The target was a Burkholderiales protein annotated as an ADP-ribosyl-(dinitrogen reductase) hydrolase, possibly one domain of it. Its binding site brought together the start of the chain, a helix with hydrophobic side chains, and a strongly acidic loop.

Target sequence: MLVISEKIRQKIGDPSHGSVTDREVRECFLNRCGRVVCDDREEHRTDPATVWFVAETHVGRLLKIVYVEDEENIYLKTAYPATKTIQDIFDLHGN

Starting binder, a 126-residue nanobody: QVQLVESGGGPVEAGGSLRLSCAASGRTLSRYSIAWFRQAPGKEREFLSVLFLFVDMTSIADSVKGRFTMSRDPAKITVYLQMNGLKPEDTAVYYCAAVKDLNYREAFLEELYDDWGQGTQVTVSS

Here is the predicted structure of the unmutated complex.
């Protein structure tokens, strides 16, 4: 199941963070291509690893979605509008 | 692999209502999409609706929008199709089907679904 905590929901919904809604995140998971990028730029990698992807909402809003996954659930870590730079990284390194 | 069992079909008068159930069992069900299809005599199988369990979202075919709704029991993996305003044209065998990791835009394609129930007959009399 996709899990979005109240803390995460408030963070991504903040106008300074891009005003991303719970529904928009769920739409991006439905529209994802299946490729992800591991966030290995952090000195402290998690187990399970933090990964991200770029996808559109149903109306074409392009978002970066960051999550971790265990055996049963996916936990959203953050989401915000994808910049051109983020899109280029995803296109080049997504696996 | 998912096992699917439909129930709740039967005879009903035009204008009436039925609620179909699809009991799903298997491991990692949260990654699955569960859909309803129907097949009327002499016709191709028709997509009706899909539930994406992972994100708890539904989509429904335009042909039945406003009359049919899809829901689930959060305590069990049982999926429902509520059918209202039934017409003789709704007479068909109704199937539930499941597939893992379904693309949203391809949900209507019956060939993508790996697991199917045996079907339940709905017969709408005039």
């Amino acid at each position: 199941m996709l899990v979005i905590s109240e803390k995460i929901r408030q963070k991504i919904g903040d106008p300074s963070h891009g005003s991303v809604t719970d529904r928009e995140v769920r739409e991006c998971f439905l529209n994802r291509c299946g490729r992800v990028v591991c966030d290995d730029r952090e000195e402290h990698r998690t187990d399970p690893a933090t990964v991200w992807f770029v996808a559109e909402t149903h109306v074409g809003r392009l978002l970066k979605i960051v999550y971790v996954e265990d055996e049963e659930n996916i936990y959203l870590k953050t989401a915000y509008p994808a910049t051109k730079t983020i899109q280029d990284i995803f296109d080049l390194h997504g696996n | 692999q998912v096992q699917l069992v439909e129930s709740g079909g039967g005879p009903v008068e035009a204008g009436g209502s039925l609620r179909l159930s699809c009991a799903a069992s298997g491991r990692t069900l949260s990654r699955y999409s569960i859909a309803w299809f129907r097949q009327a005599p002499g016709k191709e199988r028709e997509f009706l609706s899909v539930l994406f369990l992972f994100v708890d979202m539904t989509s429904i075919a335009d042909s039945v929008k406003g009359r049919f709704t899809m829901s689930r029991d959060p305590a069990k993996i049982t999926v429902y199709l509520q059918m209202n305003g039934l017409k003789p044209e709704d007479t068909a065998v109704y199937y539930c089907a499941a597939v893992k990791d379904l693309n949203y835009r391809e949900a209507f394609l019956e060939e993508l679904y790996d697991d199917w129930g045996q079907g339940t007959q709905v017969t709408v009399s005039s």

Numbering runs sequentially along each chain, without an antibody scheme. Every structure and change in binding described here was computed, and none was measured.

At the start, the binder's CDR2 loop supplied most of the contact. Phe54 lay against the target's Met1, Leu2, Phe29 and Ile74, and shared a backbone hydrogen bond with Leu2. The binder's Phe52, Val55 and Met57 gathered around target Leu30, the last two also reaching target Arg26. In CDR1, Ser30 touched target Met1 and Arg31 formed a salt bridge with target Glu69. In CDR3, Tyr104 rested on target Leu30 and His58.

Bearing S30K/F52K/V55A in the first round, the binder was predicted to bind less strongly than the starting design. It had no reliable placement, so its new contacts were unknown. Putting a charge beside target Leu30 while trimming a neighboring valine may have spoiled the hydrophobic patch.

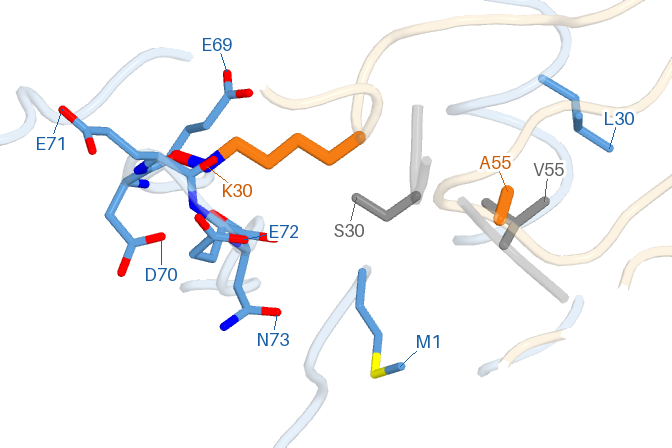
The binder's V55A and S30K with target Met1, Leu30 and Glu69 to Asn73, showing old side chains in gray, new ones in orange and target residues in blue. Dashes in these pictures mark polar contacts in a single prediction; the text goes by what most predictions agree on, which may be fewer bonds.

Should F52L be made alone, the round 2 prediction said, recognition of the target would deteriorate. Phe52 had leaned on target Leu30, and the leucine variant found no clear pose. Since leucine is also hydrophobic, the ring's size or shape probably mattered.

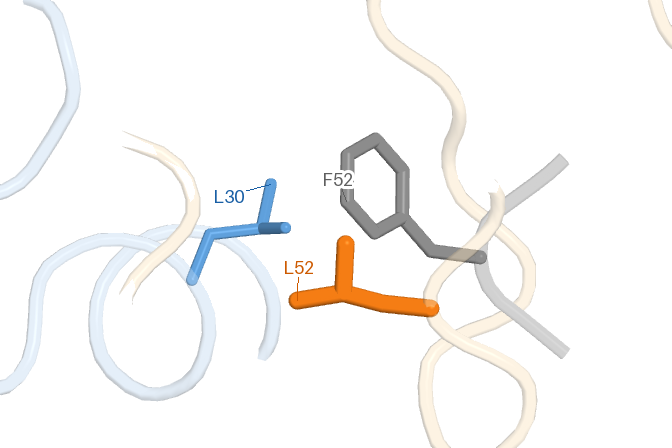
The binder's F52L beside target Leu30.

In round 3, the predicted affinity of R31G/F54Y came out behind that of the starting design. Glycine removed the side chain that paired with target Glu69, while tyrosine added a hydroxyl to the ring near target Phe29 and Ile74. The pose was uncertain, and the two effects could not be separated.

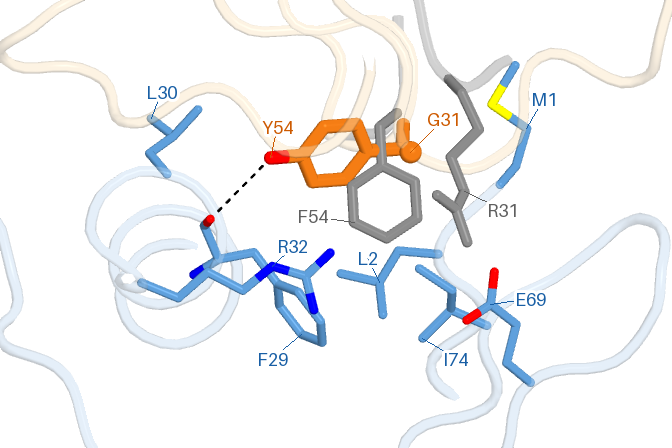
The binder's F54Y and R31G with target Leu2, Phe29, Arg32, Glu69 and Ile74.

Round 4's calculation placed S30R about level with the starting design. Where serine had touched target Met1, arginine reached the acidic loop, making a salt bridge with Glu69, a hydrogen bond to the Asp70 backbone and contact with Glu72. The cost of pulling charged groups out of water may have offset these gains. The swap was not kept.

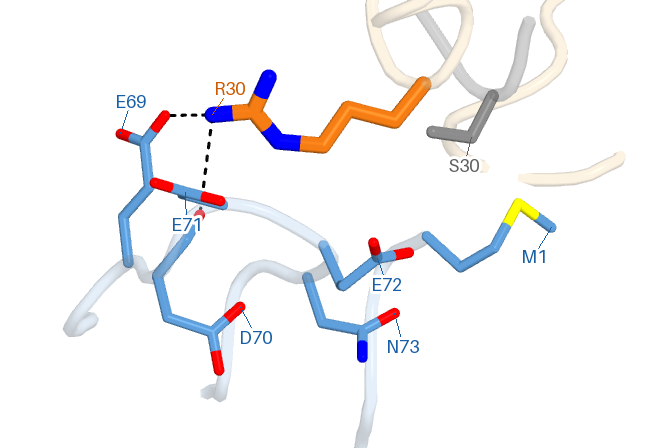
The binder's S30R with target Met1 and Glu69 to Asn73.

According to the round 5 prediction, L53W made the binder worse at holding the target. Leu53 had only grazed target Met1, and the tryptophan variant had no dependable pose, so the contacts did not explain the loss.

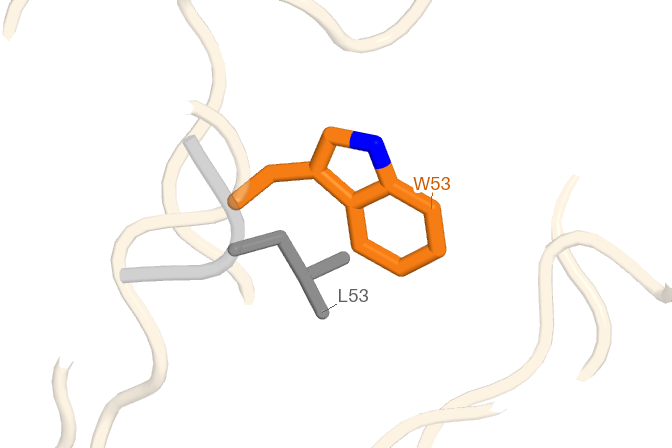
The binder's L53W, with no target residue near enough to draw.

Round 6 set F52Y/V55I/Y104F against the starting design: weaker, as modelled. All three original residues touched target Leu30. Each swap was conservative, but together they may have disturbed the fit around that side chain, though no trustworthy pose emerged to show it.

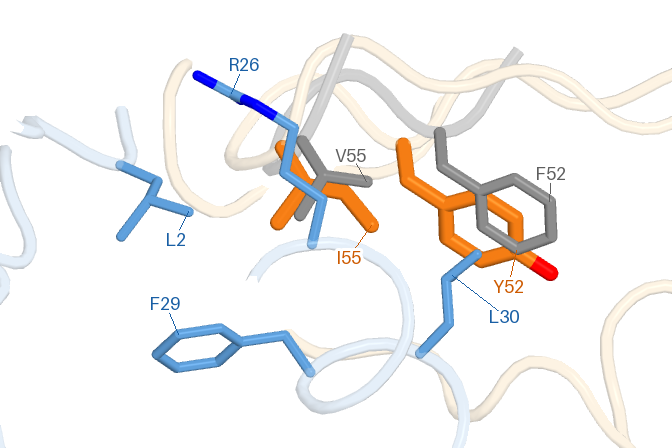
The binder's V55I and F52Y with target Leu2, Arg26, Phe29 and Leu30.

Carrying S30K/M57A in round 7, the binder was expected to bind less strongly. It could not be placed with confidence. Alanine lacks the reach that let Met57 cover target Arg26 and Leu30, a plausible cost, although the lysine near target Met1 may also have contributed.

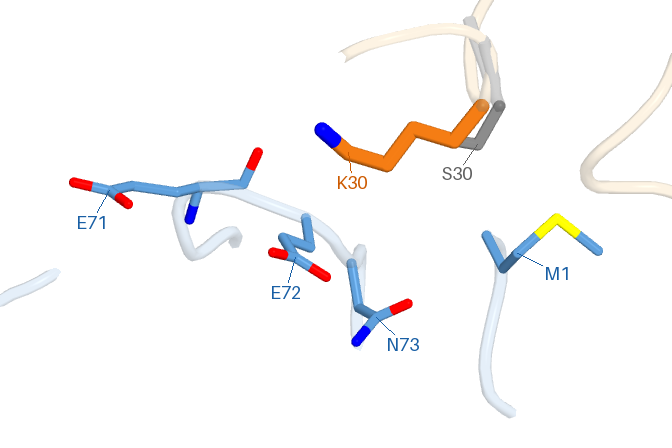
The binder's S30K, laid onto the earlier design's pose, with target Met1, Glu71, Glu72 and Asn73.

With V55I/Y104H made in round 8, recognition was predicted to deteriorate. Isoleucine added bulk where Val55 had met target Arg26 and Leu30, and histidine put a smaller, more polar ring where Tyr104 had met target Leu30 and His58. Either could have hurt, and the pose was unresolved. The starting design remained the best design so far.

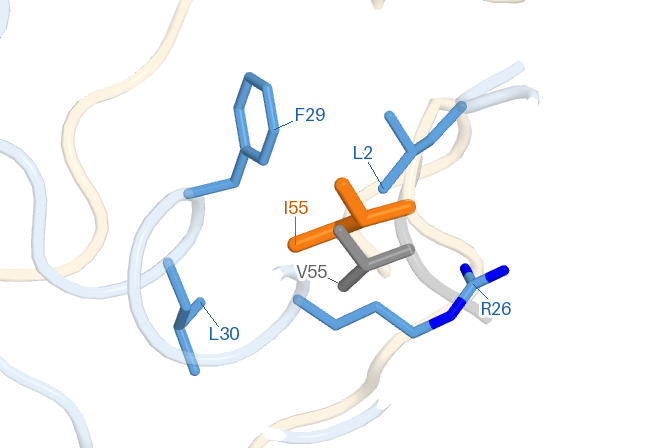
The binder's V55I with target Leu2, Arg26, Phe29 and Leu30.

In round 9, the computed affinity of N103T/Y104I/E110P came out ahead, and all three swaps were kept. Asn103 had made no lasting contact, whereas Thr103 settled against target Arg32. Ile104 gave up the tyrosine's contact with target His58 but stayed on Leu30 and gained a backbone-to-backbone hydrogen bond with it. Position 110 stayed off the target.

Elsewhere, the binder's Arg31 gained contact with target Glu72 and Ile74, and its Val55 with target Leu2. The reshaped CDR3 may have let the whole binder sit closer, though no single swap could be credited.

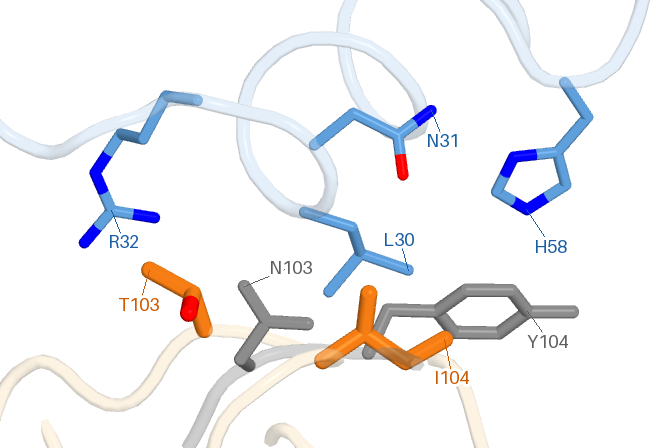
The binder's Y104I and N103T with target Leu30, Asn31, Arg32 and His58.

Modelling in round 10 placed T28I/R31T far below the best design so far. Thr28 had touched target Glu71, while Arg31 had paired with target Glu69, bonded to the Asp70 backbone and lain along Glu72 and Ile74. The variant had no convincing pose. A short, neutral threonine could hardly replace that arginine, and isoleucine may have been a poor neighbor for the acidic loop.

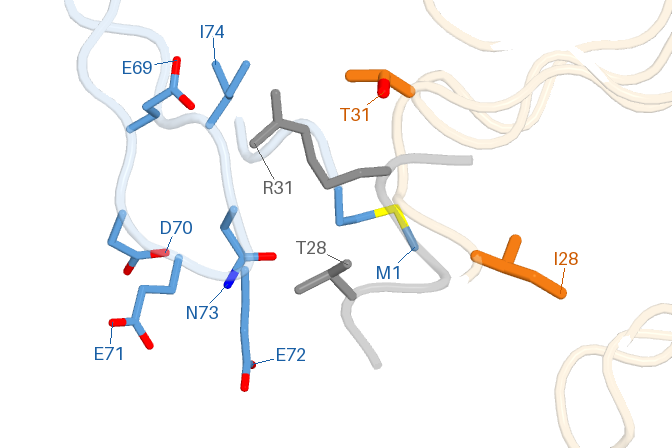
The binder's R31T and T28I with target Met1 and Glu69 to Ile74.

By the prediction for round 11, K100R/L109R made the binder better at holding the target, and both swaps were carried forward. Lys100 had lacked a stable contact, and Arg100 just brushed target Glu71. Position 109 made no lasting contact before or after. Such sparse contacts explained little, although the extra positive charge at 109 might have favored an acidic site from a distance.

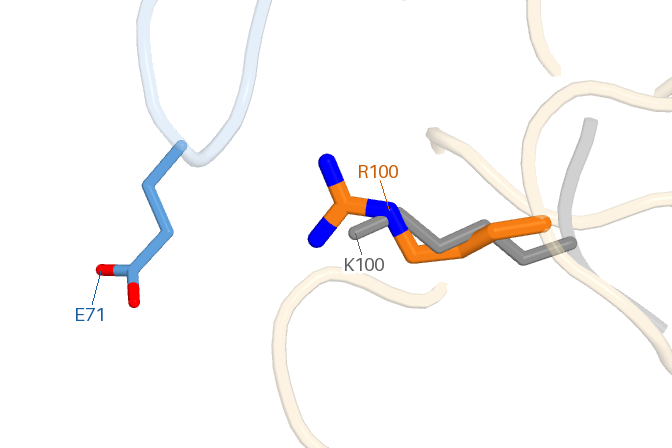
The binder's K100R with target Glu71.

Round 12 compared T28H/F54V/R100G with the best design so far: far weaker in the prediction. Val54 kept the backbone bond to target Leu2 but lost the ring's contacts with Phe29 and Ile74. Gly100 no longer reached target Glu71, and the binder's Val55 slipped off target Leu2. His28 added hydrogen bonds to target Glu71 and Glu72, which threonine had merely touched, but these apparently could not make up for the losses.

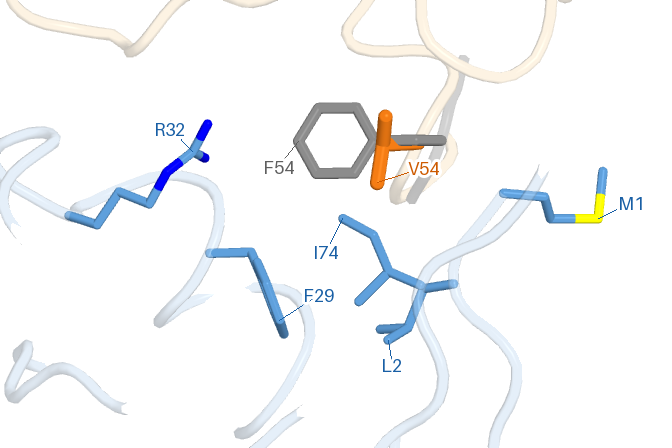
The binder's F54V with target Met1, Leu2, Phe29, Arg32 and Ile74.

Bearing R31L/F52L in round 13, the binder was computed to bind less strongly. Leu31 still lay along the target's acidic loop, but without the Glu69 salt bridge or the Asp70 hydrogen bond. Leu52 still touched target Leu30, yet that residue lost its contact with the binder's Val55 and its backbone bond with Ile104. A new salt bridge from Arg100 to target Glu69 and a contact from Arg105 to target Cys33 seemed too little compensation.

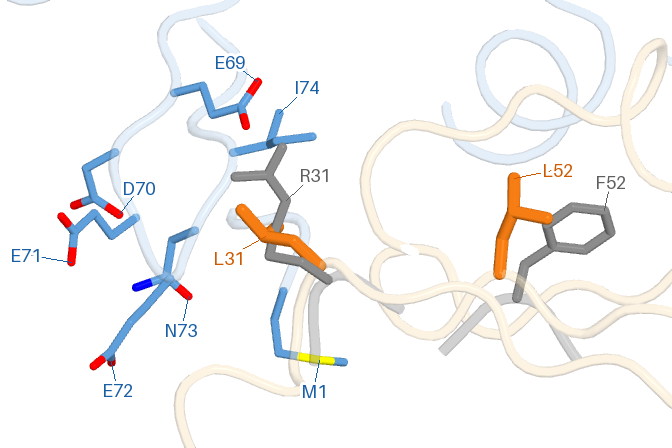
The binder's R31L and F52L with target Met1 and Glu69 to Ile74.

Were M57L made, round 14 predicted, recognition would worsen. Leucine touched the same target residues as methionine, namely Arg26, Glu27 and Leu30, but the binder's Val55 lost contact with Leu30. The flexible, unbranched methionine may have left its neighbor more room.

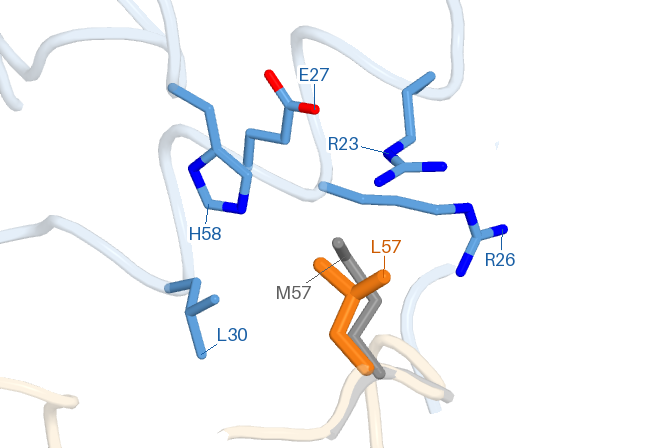
The binder's M57L with target Arg23, Arg26, Glu27, Leu30 and His58.

In round 15, the predicted affinity of R105P came out ahead of the best design so far, and the swap stayed. Arginine had skimmed target Asn31, Arg32 and Cys33, and proline only skimmed Leu30. The binder's Ser30 gained a backbone bond with target Met1, while its Phe54 lost contact with target Phe29 and Ile74. This mixed exchange did not clearly explain the gain. Proline may have stiffened CDR3, or removing the charge may have eased repulsion from target Arg32.

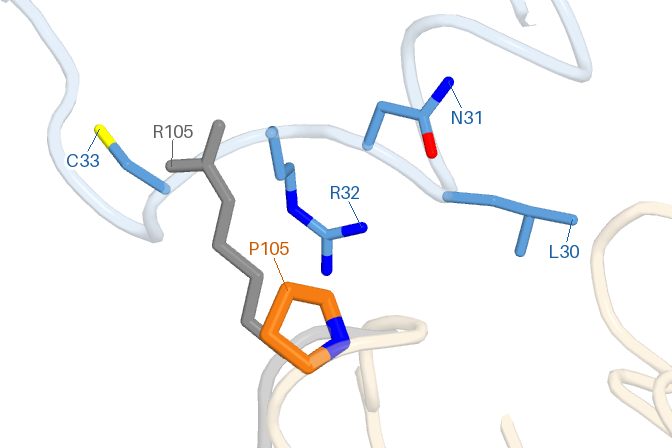
The binder's R105P with target Leu30, Asn31, Arg32 and Cys33.

The calculation for round 16 put V99G/L112R above the best design so far, and the pair was retained. Neither position held a steady contact before or after. However, the binder's Arg31 gained a hydrogen bond to the backbone of target Glu71, and its Phe54 reached target Leu30. The benefit was presumably indirect, through loop shape or overall charge.

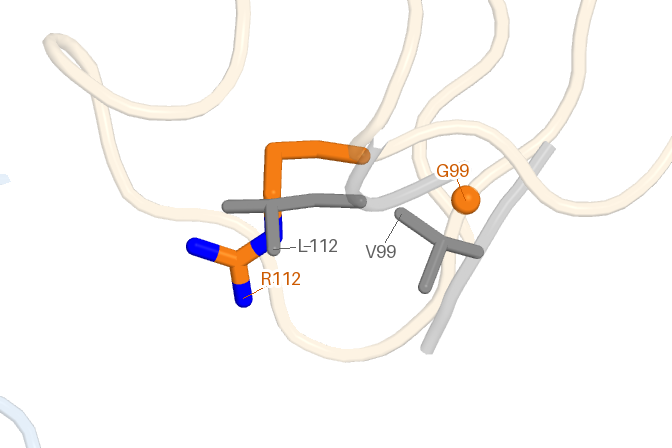
The binder's V99G and L112R, with no target residue near enough to draw.

According to the round 17 prediction, F52Y/F54Y improved the binder's hold on the target, and both swaps were kept. Tyr52 rested on target Leu30 as phenylalanine had. Phe54, by then touching target Phe29 again as well as Leu30, became a tyrosine that preserved those contacts and the Leu2 backbone bond, regained Ile74 and formed a hydrogen bond with target Arg32. The binder's Val55 picked up target Phe29, while its Arg31 lost the bond to target Glu71.

Tyrosine at 54 plausibly helped by adding a polar contact while keeping the ring. Both swaps had appeared in losing combinations, in rounds 3 and 6, which suggested that their companions or the earlier background had mattered.

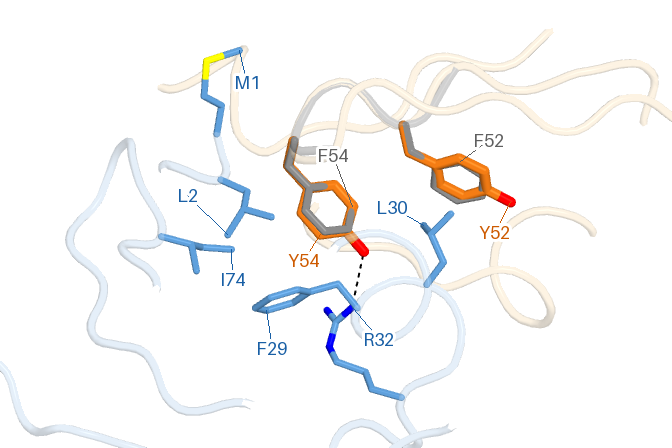
The binder's F54Y and F52Y with target Met1, Leu2, Phe29, Leu30, Arg32 and Ile74.

That design was the best overall, with a confidently modelled interface and predicted binding far better than at the start. It carried F52Y/F54Y/V99G/K100R/N103T/Y104I/R105P/L109R/E110P/L112R.

Final sequence: QVQLVESGGGPVEAGGSLRLSCAASGRTLSRYSIAWFRQAPGKEREFLSVLYLYVDMTSIADSVKGRFTMSRDPAKITVYLQMNGLKPEDTAVYYCAAGRDLTIPEAFRPERYDDWGQGTQVTVSS

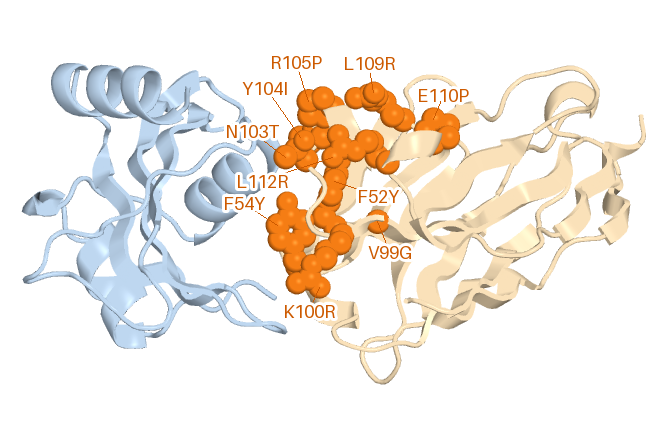
The whole final complex, with the target in pale blue, the binder in pale orange and side chains that differ from the start as orange spheres.

For this target, the predictions favored a binder that surrounded the helix residue Leu30. That meant aromatic rings at binder positions 52 and 54, valine at 55 and methionine at 57, with Tyr54 also reaching target Arg32 and bonding to the Leu2 backbone. At the acidic loop, they favored the binder's Arg31, which combined a salt bridge to target Glu69 with hydrogen bonding and packing. In CDR3, they favored Thr103 and Ile104 against target Arg32 and Leu30, followed by proline at 105. Arginines at binder positions 100, 109 and 112 came with gains, though none was tested alone.

The changes to avoid were replacing either ring with a smaller aliphatic side chain, removing Arg31, shortening or branching Met57, and putting tryptophan at 53, with several of these judged only in combination. Extra polar contacts at binder positions 28 or 30 were no guarantee of better predicted binding, and the favored designs kept both the aromatic core and the arginine at the acidic loop.